# A nanobody at the tryptophan site of a hydroxylase-like domain

## The site and the starting binder

The most distinctive residue of this site is a tryptophan on a target helix. Around it lie a short strand edge, a proline-bearing loop and a second helix that carries both small nonpolar residues and arginines. The target is a gamma-butyrobetaine hydroxylase-like N-terminal domain-containing protein from unclassified Chloroflexota. The binder is a nanobody, numbered sequentially along its chain. Nothing here has been tested in the laboratory: the structures and the effects on binding are all a model's predictions.

Target sequence: MHADRGAGTLEIEWPDGHRTVYDAPTLRWLCPCASCRGEAGMPGWLDSNPTLTPEQTRLVDAVLVGSYALCPTWADGHHTGIYPFERLREACPCPEDVARRAAAAEGGRR

Starting nanobody, the first reference: EVQLAESGGGLVEPGGSLRLSCAASGRISFFRLLGWGRQAPGKQRELVATIMVVNTPYYVDSVKGRFTISRDNAKNTVYLQMNSLKPEDTAVYYCNAEYVRVGGSGRDSWGQGTQVTVSS

In the starting complex, CDR1 places Phe30 against target Trp29 and Leu33 against target Pro93 and Val98. CDR2 runs along the target strand at Val21 to Asp23, with Met52 reaching both the strand and Pro93. The side chain of Thr50 hydrogen-bonds to the backbone of Pro93, and that of Tyr58 to the backbone of Val21. In CDR3, Glu98 forms a salt bridge with target Arg101.

## CDR1 beside Trp29

The first candidate has serine in place of Phe31. In the starting complex this phenylalanine, next to the Trp29 contact, has no steady partner on the target. The change is predicted to stabilize the complex, and the candidate becomes the new reference. Ser31 now rests against target Trp29 and hydrogen-bonds to target Asn49. A small polar side chain probably suits this spot, where a polar partner is in reach, better than a large greasy one.

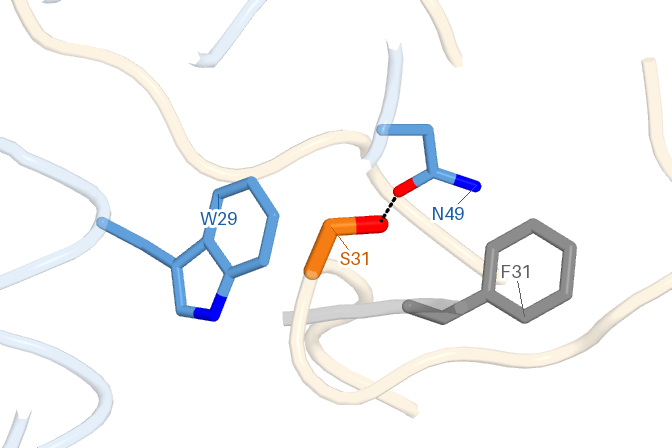
Serine (orange) in place of Phe31 (gray), beside target Trp29 and Asn49 (blue). In every panel, a dashed line is a polar contact in that particular model; the text counts only contacts that most of the models share.

## CDR3 near the arginine helix

The next candidate carries alanine in place of Ser105, a CDR3 residue that only grazes target Arg101. The complex is predicted to be about as stable as before, so the reference stands. Ala105 makes no steady contact, and with so little touching the target beforehand, there was probably little to lose.

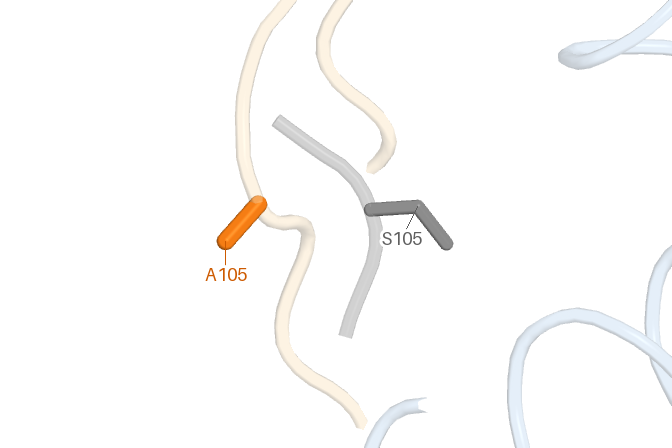
Alanine in place of Ser105, with no target residue close enough to be drawn.

Serine in place of Glu98 removes the binder's half of the salt bridge with target Arg101. Even so, stability is predicted to hold roughly level, and the reference is kept. Ser98 merely brushes target Val98, while Phe30 gains a contact with target Pro25 and loses its backbone hydrogen bond to Trp29. The charge pair may add little overall, though the shifts elsewhere make that uncertain.

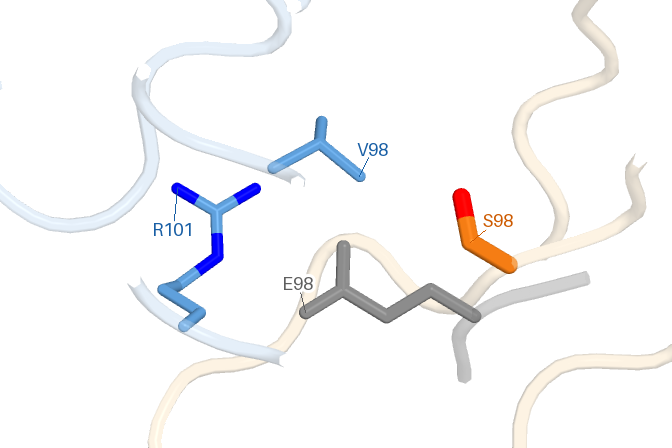
Serine in place of Glu98, near target Val98 and Arg101.

## CDR2 along the strand edge

At the strand edge, one candidate has phenylalanine in place of Thr56, whose contact with target Asp23 is slight. This is predicted to stabilize the complex, and phenylalanine at 56 is carried forward in the new reference. Phe56 lies against target Val21, where its larger nonpolar surface probably helps. Some neighbouring contacts shift too: Met52 lets go of Val21, and Val53 loses a backbone hydrogen bond to Thr26.

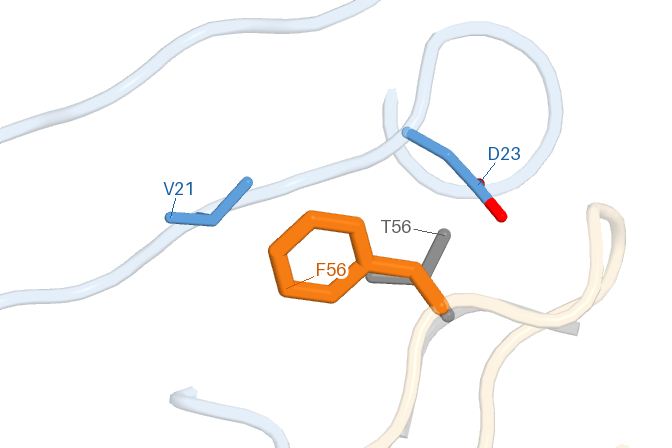
Phenylalanine in place of Thr56, at target Val21 and Asp23.

## CDR3 over Leu30, and the CDR2 turn

Proline in place of Val102 alters a CDR3 residue that sits against target Leu30 and Arg87. The model expects no real difference in stability, and the reference is unchanged. Pro102 still covers Leu30 and also meets target Pro32 and Arg37. One nonpolar side chain has replaced another, which may be why the effect is so small.

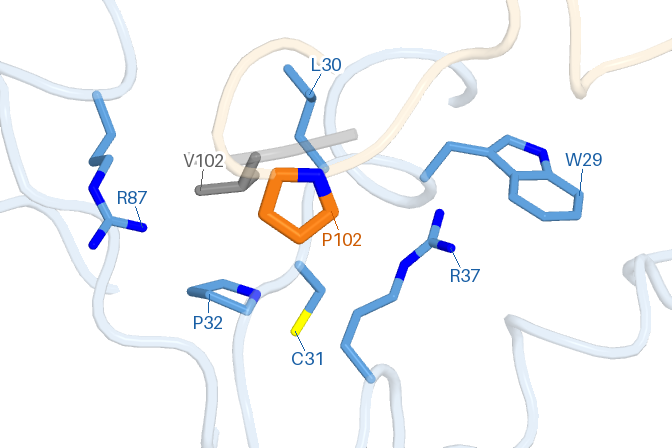
Proline in place of Val102, among target Leu30, Pro32, Arg37 and Arg87.

Another candidate combines three changes: alanine in place of Met52, aspartate in place of Gly103 and serine in place of Arg107. Met52 spans target Tyr22, Asp23, Thr26 and Pro93; Gly103 only skims Arg87, and Arg107 has no steady contact. Together they are predicted to destabilize the complex strongly, and the reference is retained. Ala52 keeps just faint contact with Asp23 and Thr26, and neither of the other new residues holds the target. The loss of methionine's broad nonpolar contact is a likely contributor, but the three changes were not separated.

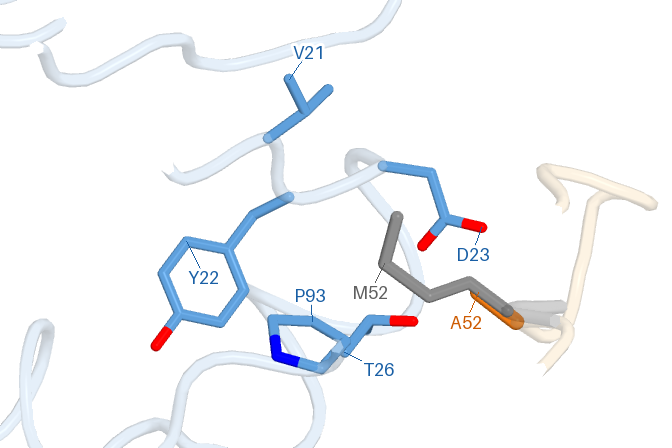
Alanine in place of Met52, near target Tyr22, Asp23, Thr26 and Pro93.

A further candidate has glycine in place of Val54, proline in place of Val102 and tyrosine in place of Gly103. Val54 touches target Asp23 and Pro25 and has a backbone hydrogen bond to Asp23; Val102 and Gly103 are as described above. The combination is predicted to stabilize the complex and becomes the reference. Gly54 keeps its backbone hydrogen bond, Pro102 spreads over Leu30, Pro32 and Arg37, and Tyr103 settles against Pro32 and Arg87. Binder Arg101, however, loses a salt bridge with target Asp47. Since proline at 102 made little difference alone, the gain probably depends on glycine 54, tyrosine 103 or the set acting together.

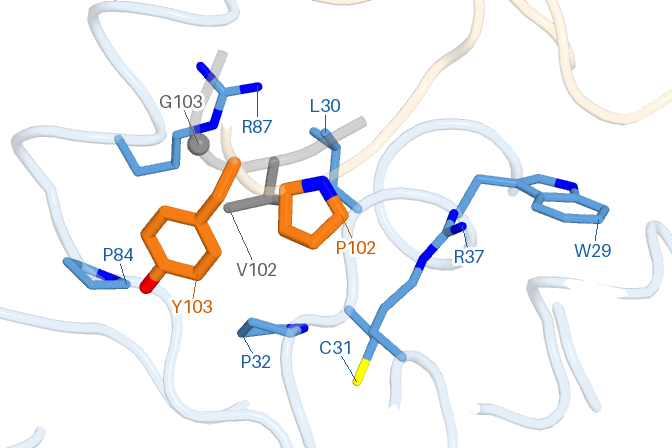
Proline in place of Val102 and tyrosine in place of Gly103, by target Leu30, Pro32, Arg37 and Arg87.

## Tolerance across the loops

Glycine in place of Asn55 changes a CDR2 residue that meets target Asp23 through a backbone hydrogen bond. Predicted stability is essentially the same, and the reference does not move. Gly55 keeps that bond, which needs no side chain, so the asparagine side chain is probably dispensable.

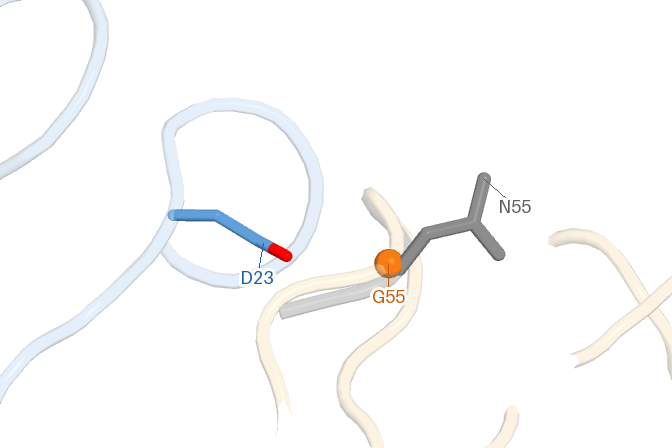
Glycine in place of Asn55, at target Asp23.

In CDR3, one candidate puts arginine in place of Tyr99, which has no steady target contact. It is predicted to be neither more nor less stable to any clear degree, and the reference remains. Arg99 comes only loosely near target Asp47. The charges are opposite, but the contact is probably too slight to matter.

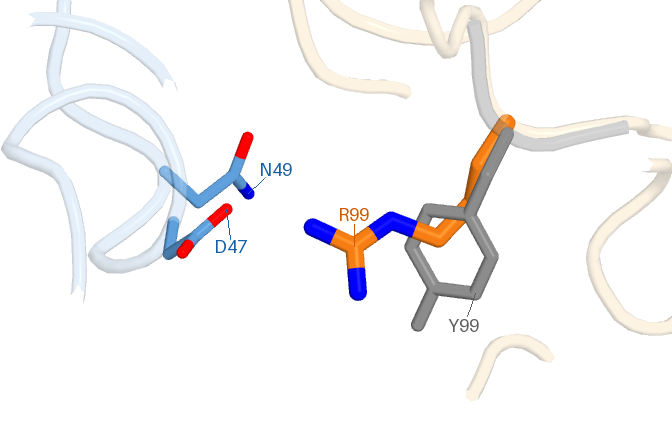
Arginine in place of Tyr99, near target Asp47 and Asn49.

Valine in place of Phe56 revisits the strand edge, where the phenylalanine touches target Val21 and Asp23 and has a backbone hydrogen bond to Asp23. The prediction is again close to neutral, so phenylalanine stays in the reference. Val56 keeps only the Asp23 contact, and the neighbouring Asn55 loses its backbone bond. A smaller nonpolar side chain seems to be enough here, although the lost contacts alone would suggest a penalty.

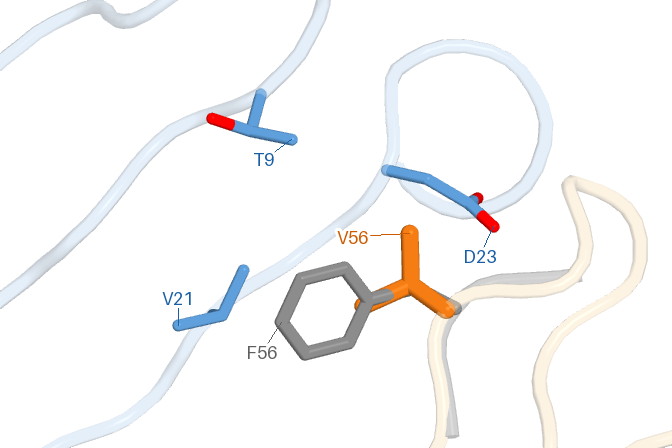
Valine in place of Phe56, near target Val21 and Asp23.

Isoleucine in place of Leu33 affects the CDR1 residue lying against target Pro93 and Val98. The complex is expected to be about equally stable, and the reference is not replaced. Ile33 holds on to Pro93 but not Val98. The two side chains are alike in size and greasiness, which probably accounts for the small effect.

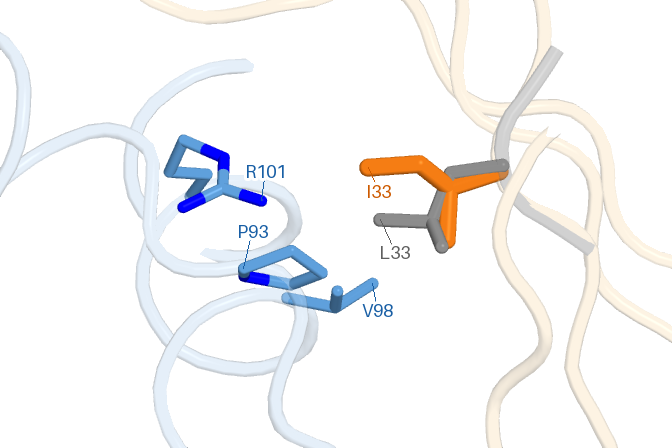
Isoleucine in place of Leu33, against target Pro93 and Val98.

Near the end of CDR3, a candidate has glutamine in place of Asp108, which rests on target Ala102. No clear shift in stability is predicted, and the reference holds. Gln108 keeps the Ala102 contact and its side chain adds a hydrogen bond to the backbone of target Val98. The contacts do not explain why this extra bond brings no benefit.

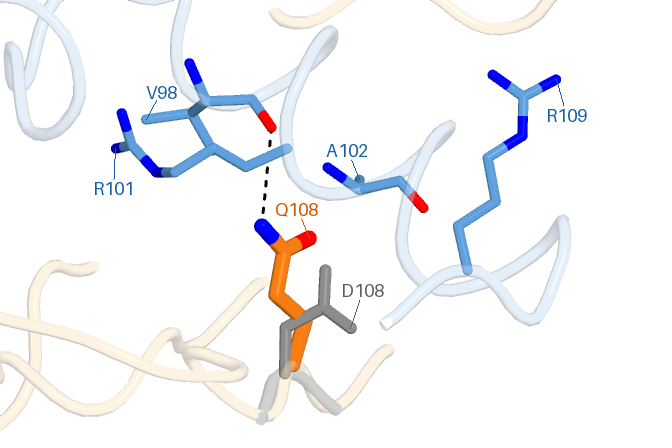
Glutamine in place of Asp108, by target Val98 and Ala102.

Threonine in place of Arg107 removes a positive charge that comes only faintly near target Arg109. The predicted stability hardly changes, and the reference carries on. Thr107 has no steady contact. The arginine faced a residue of like charge, so it probably contributed little.

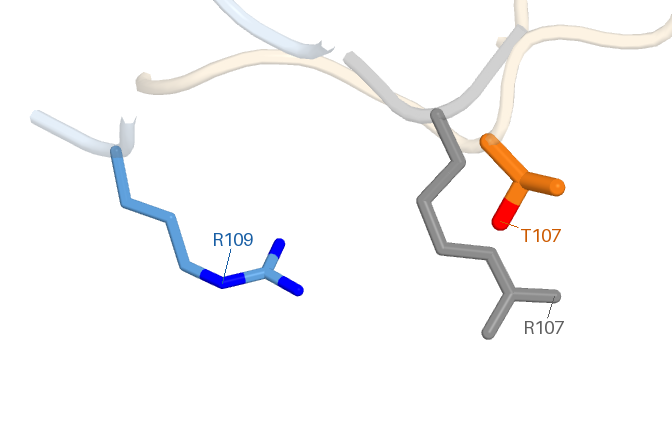
Threonine in place of Arg107, near target Arg109.

## Several positions at once

The next candidate has arginine in place of Gly54, alanine in place of Phe56 and glycine in place of Tyr103. In the reference, Gly54 and Phe56 both hydrogen-bond to target Asp23 through their backbones, Phe56 also covers Val21, and Tyr103 sits on Pro32 and Arg87. The set is predicted to destabilize the complex by a wide margin, and the reference stays put. Arg54 does reach Asp23 and Pro25, but Ala56 and Gly103 retain only slight contacts, and Ser31 loses its hydrogen bond to Asn49. Lost nonpolar and aromatic surface is a plausible cause, with no way to divide the blame.

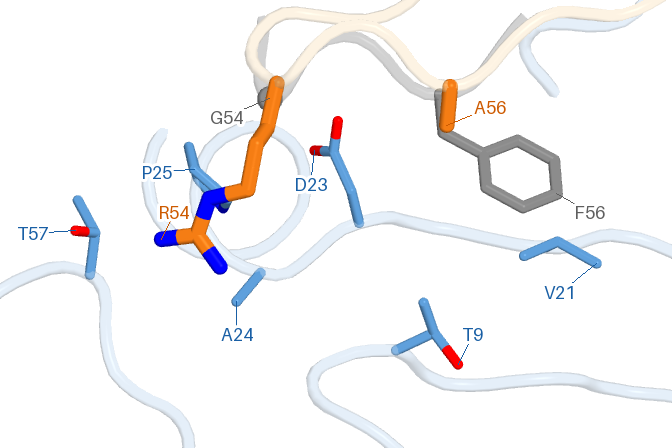
Arginine in place of Gly54 and alanine in place of Phe56, near target Val21, Asp23 and Pro25.

Another set joins valine in place of Ser31, phenylalanine in place of Leu33 and phenylalanine in place of Gly54. These positions hold Trp29 and Asn49, Pro93 and Val98, and Asp23, respectively. The candidate is predicted to destabilize the complex severely, leaving the reference as it was. The model cannot place this binder reliably, so its new contacts cannot be read. Added bulk at all three positions may be hard to fit, but which one matters most is unknown.

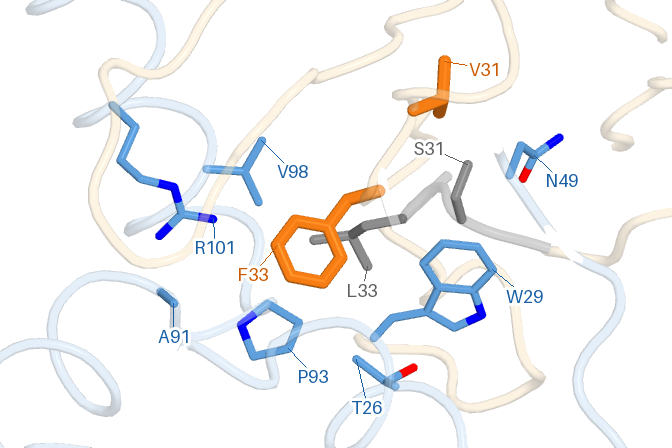
Phenylalanine in place of Leu33 and valine in place of Ser31, near target Trp29, Asn49, Pro93 and Val98.

## The CDR2 backbone and Pro93

Proline in place of Tyr59 changes a residue at the end of CDR2 that has only a light contact with target Pro95. It is predicted to destabilize the complex, and the reference keeps its tyrosine. Pro59 has no steady contact, and neighbouring Tyr58 no longer rests on Val21. Proline's rigid ring may disturb the local backbone.

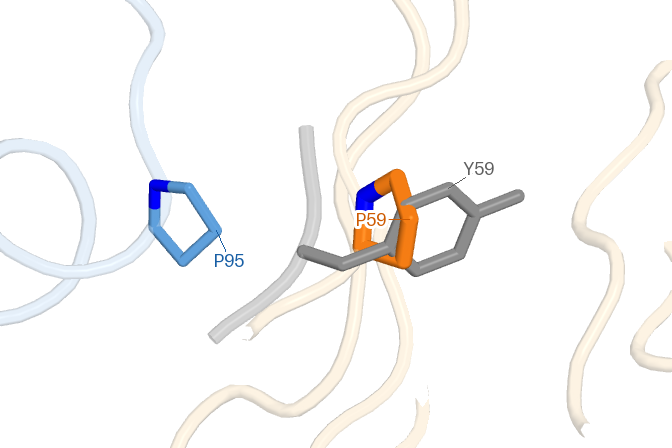
Proline in place of Tyr59, near target Pro95.

One candidate brings isoleucine in place of Thr50, glutamine in place of Met52 and asparagine in place of Val53. Thr50 hydrogen-bonds to the backbone of Pro93 and touches Pro95 and Val98; Met52 spans the strand, Thr26 and Pro93; Val53 covers Pro25, Thr26 and Trp29. As a group they are predicted to destabilize the complex, and the reference is kept. Ile50 loses the hydrogen bond, while Gln52 gains several, to Thr26 and to the backbone of Val21 and Asp23. Asn53 keeps its partners. Polar groups may suit this largely nonpolar contact poorly, but the changes cannot be told apart.

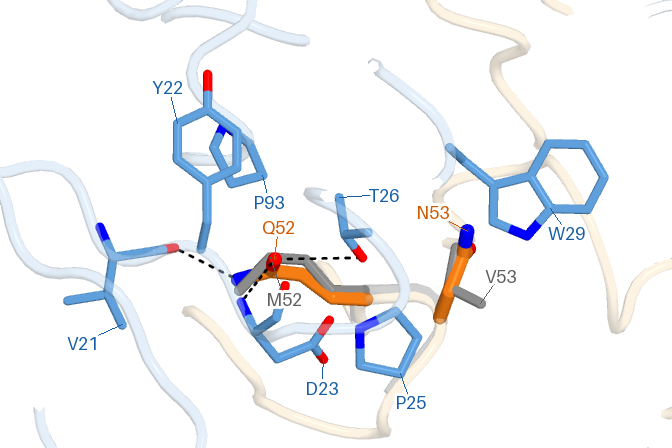
Glutamine in place of Met52 and asparagine in place of Val53, near target Val21, Asp23, Thr26 and Trp29.

## The edge of CDR3 at Arg109

Lysine in place of Arg107 keeps the positive charge beside target Arg109, which the arginine only lightly meets. The complex is predicted to be about as stable as the reference, which is not displaced. Lys107 has no steady contact. As with threonine here, the side chain probably lies too far out to count for much.

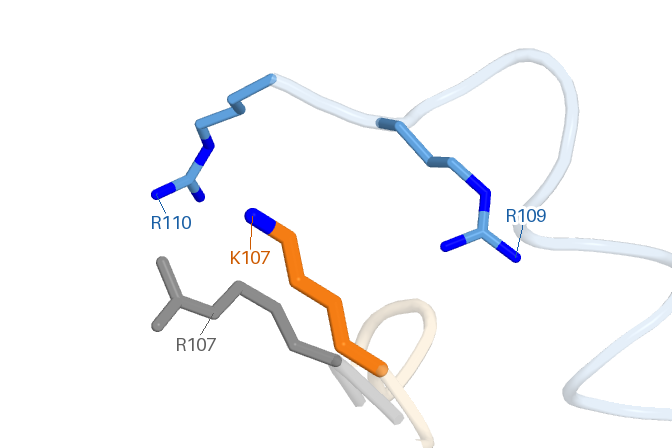
Lysine in place of Arg107, near target Arg109 and Arg110.

## The complex as a whole

The best design overall is the candidate that joined glycine 54, proline 102 and tyrosine 103 to the earlier serine 31 and phenylalanine 56. Its complex is predicted to be far more stable than the starting one.

Best design: EVQLAESGGGLVEPGGSLRLSCAASGRISFSRLLGWGRQAPGKQRELVATIMVGNFPYYVDSVKGRFTISRDNAKNTVYLQMNSLKPEDTAVYYCNAEYVRPYGSGRDSWGQGTQVTVSS

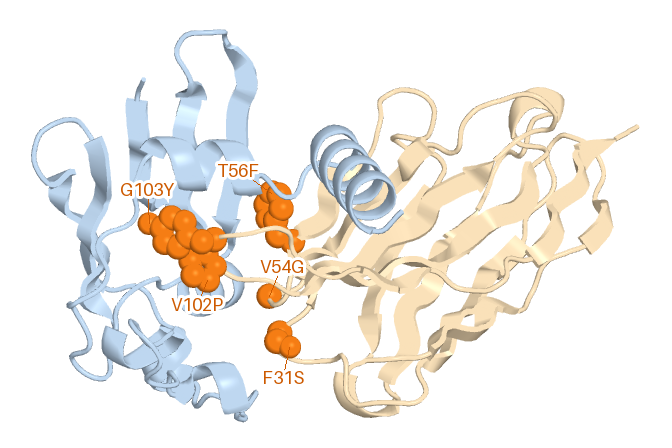
The whole complex, target in pale blue and binder in pale orange, with the side chains that differ from the start as orange spheres.

## What this target wants from a binder

The predictions favor a nonpolar core with a few well-placed hydrogen bonds. At 31, beside Trp29 and Asn49, a small polar serine is preferred to phenylalanine. At 33, against Pro93, leucine and isoleucine serve equally; phenylalanine appeared only in a failing set. At 52, methionine's long nonpolar side chain looks valuable, since alanine and glutamine both came in sets predicted to do worse. Threonine at 50, bonded to the Pro93 backbone, is worth keeping, with the same doubt.

Along the strand, position 56 favors a nonpolar side chain: phenylalanine improves on threonine, and valine about matches it. Glycine at 54 and tyrosine at 103 belong to the best set, but neither was tested alone. Position 102 accepts valine or proline over Leu30.

Positions 55, 98, 99, 105, 107 and 108 tolerate the single changes tried, so they offer room to adjust other properties. The clearest thing to avoid is proline at 59. Bulky changes at 31, 33 and 54 together, or the loss of side-chain surface at 56 and 103 together, also look costly, though the single culprits remain unknown.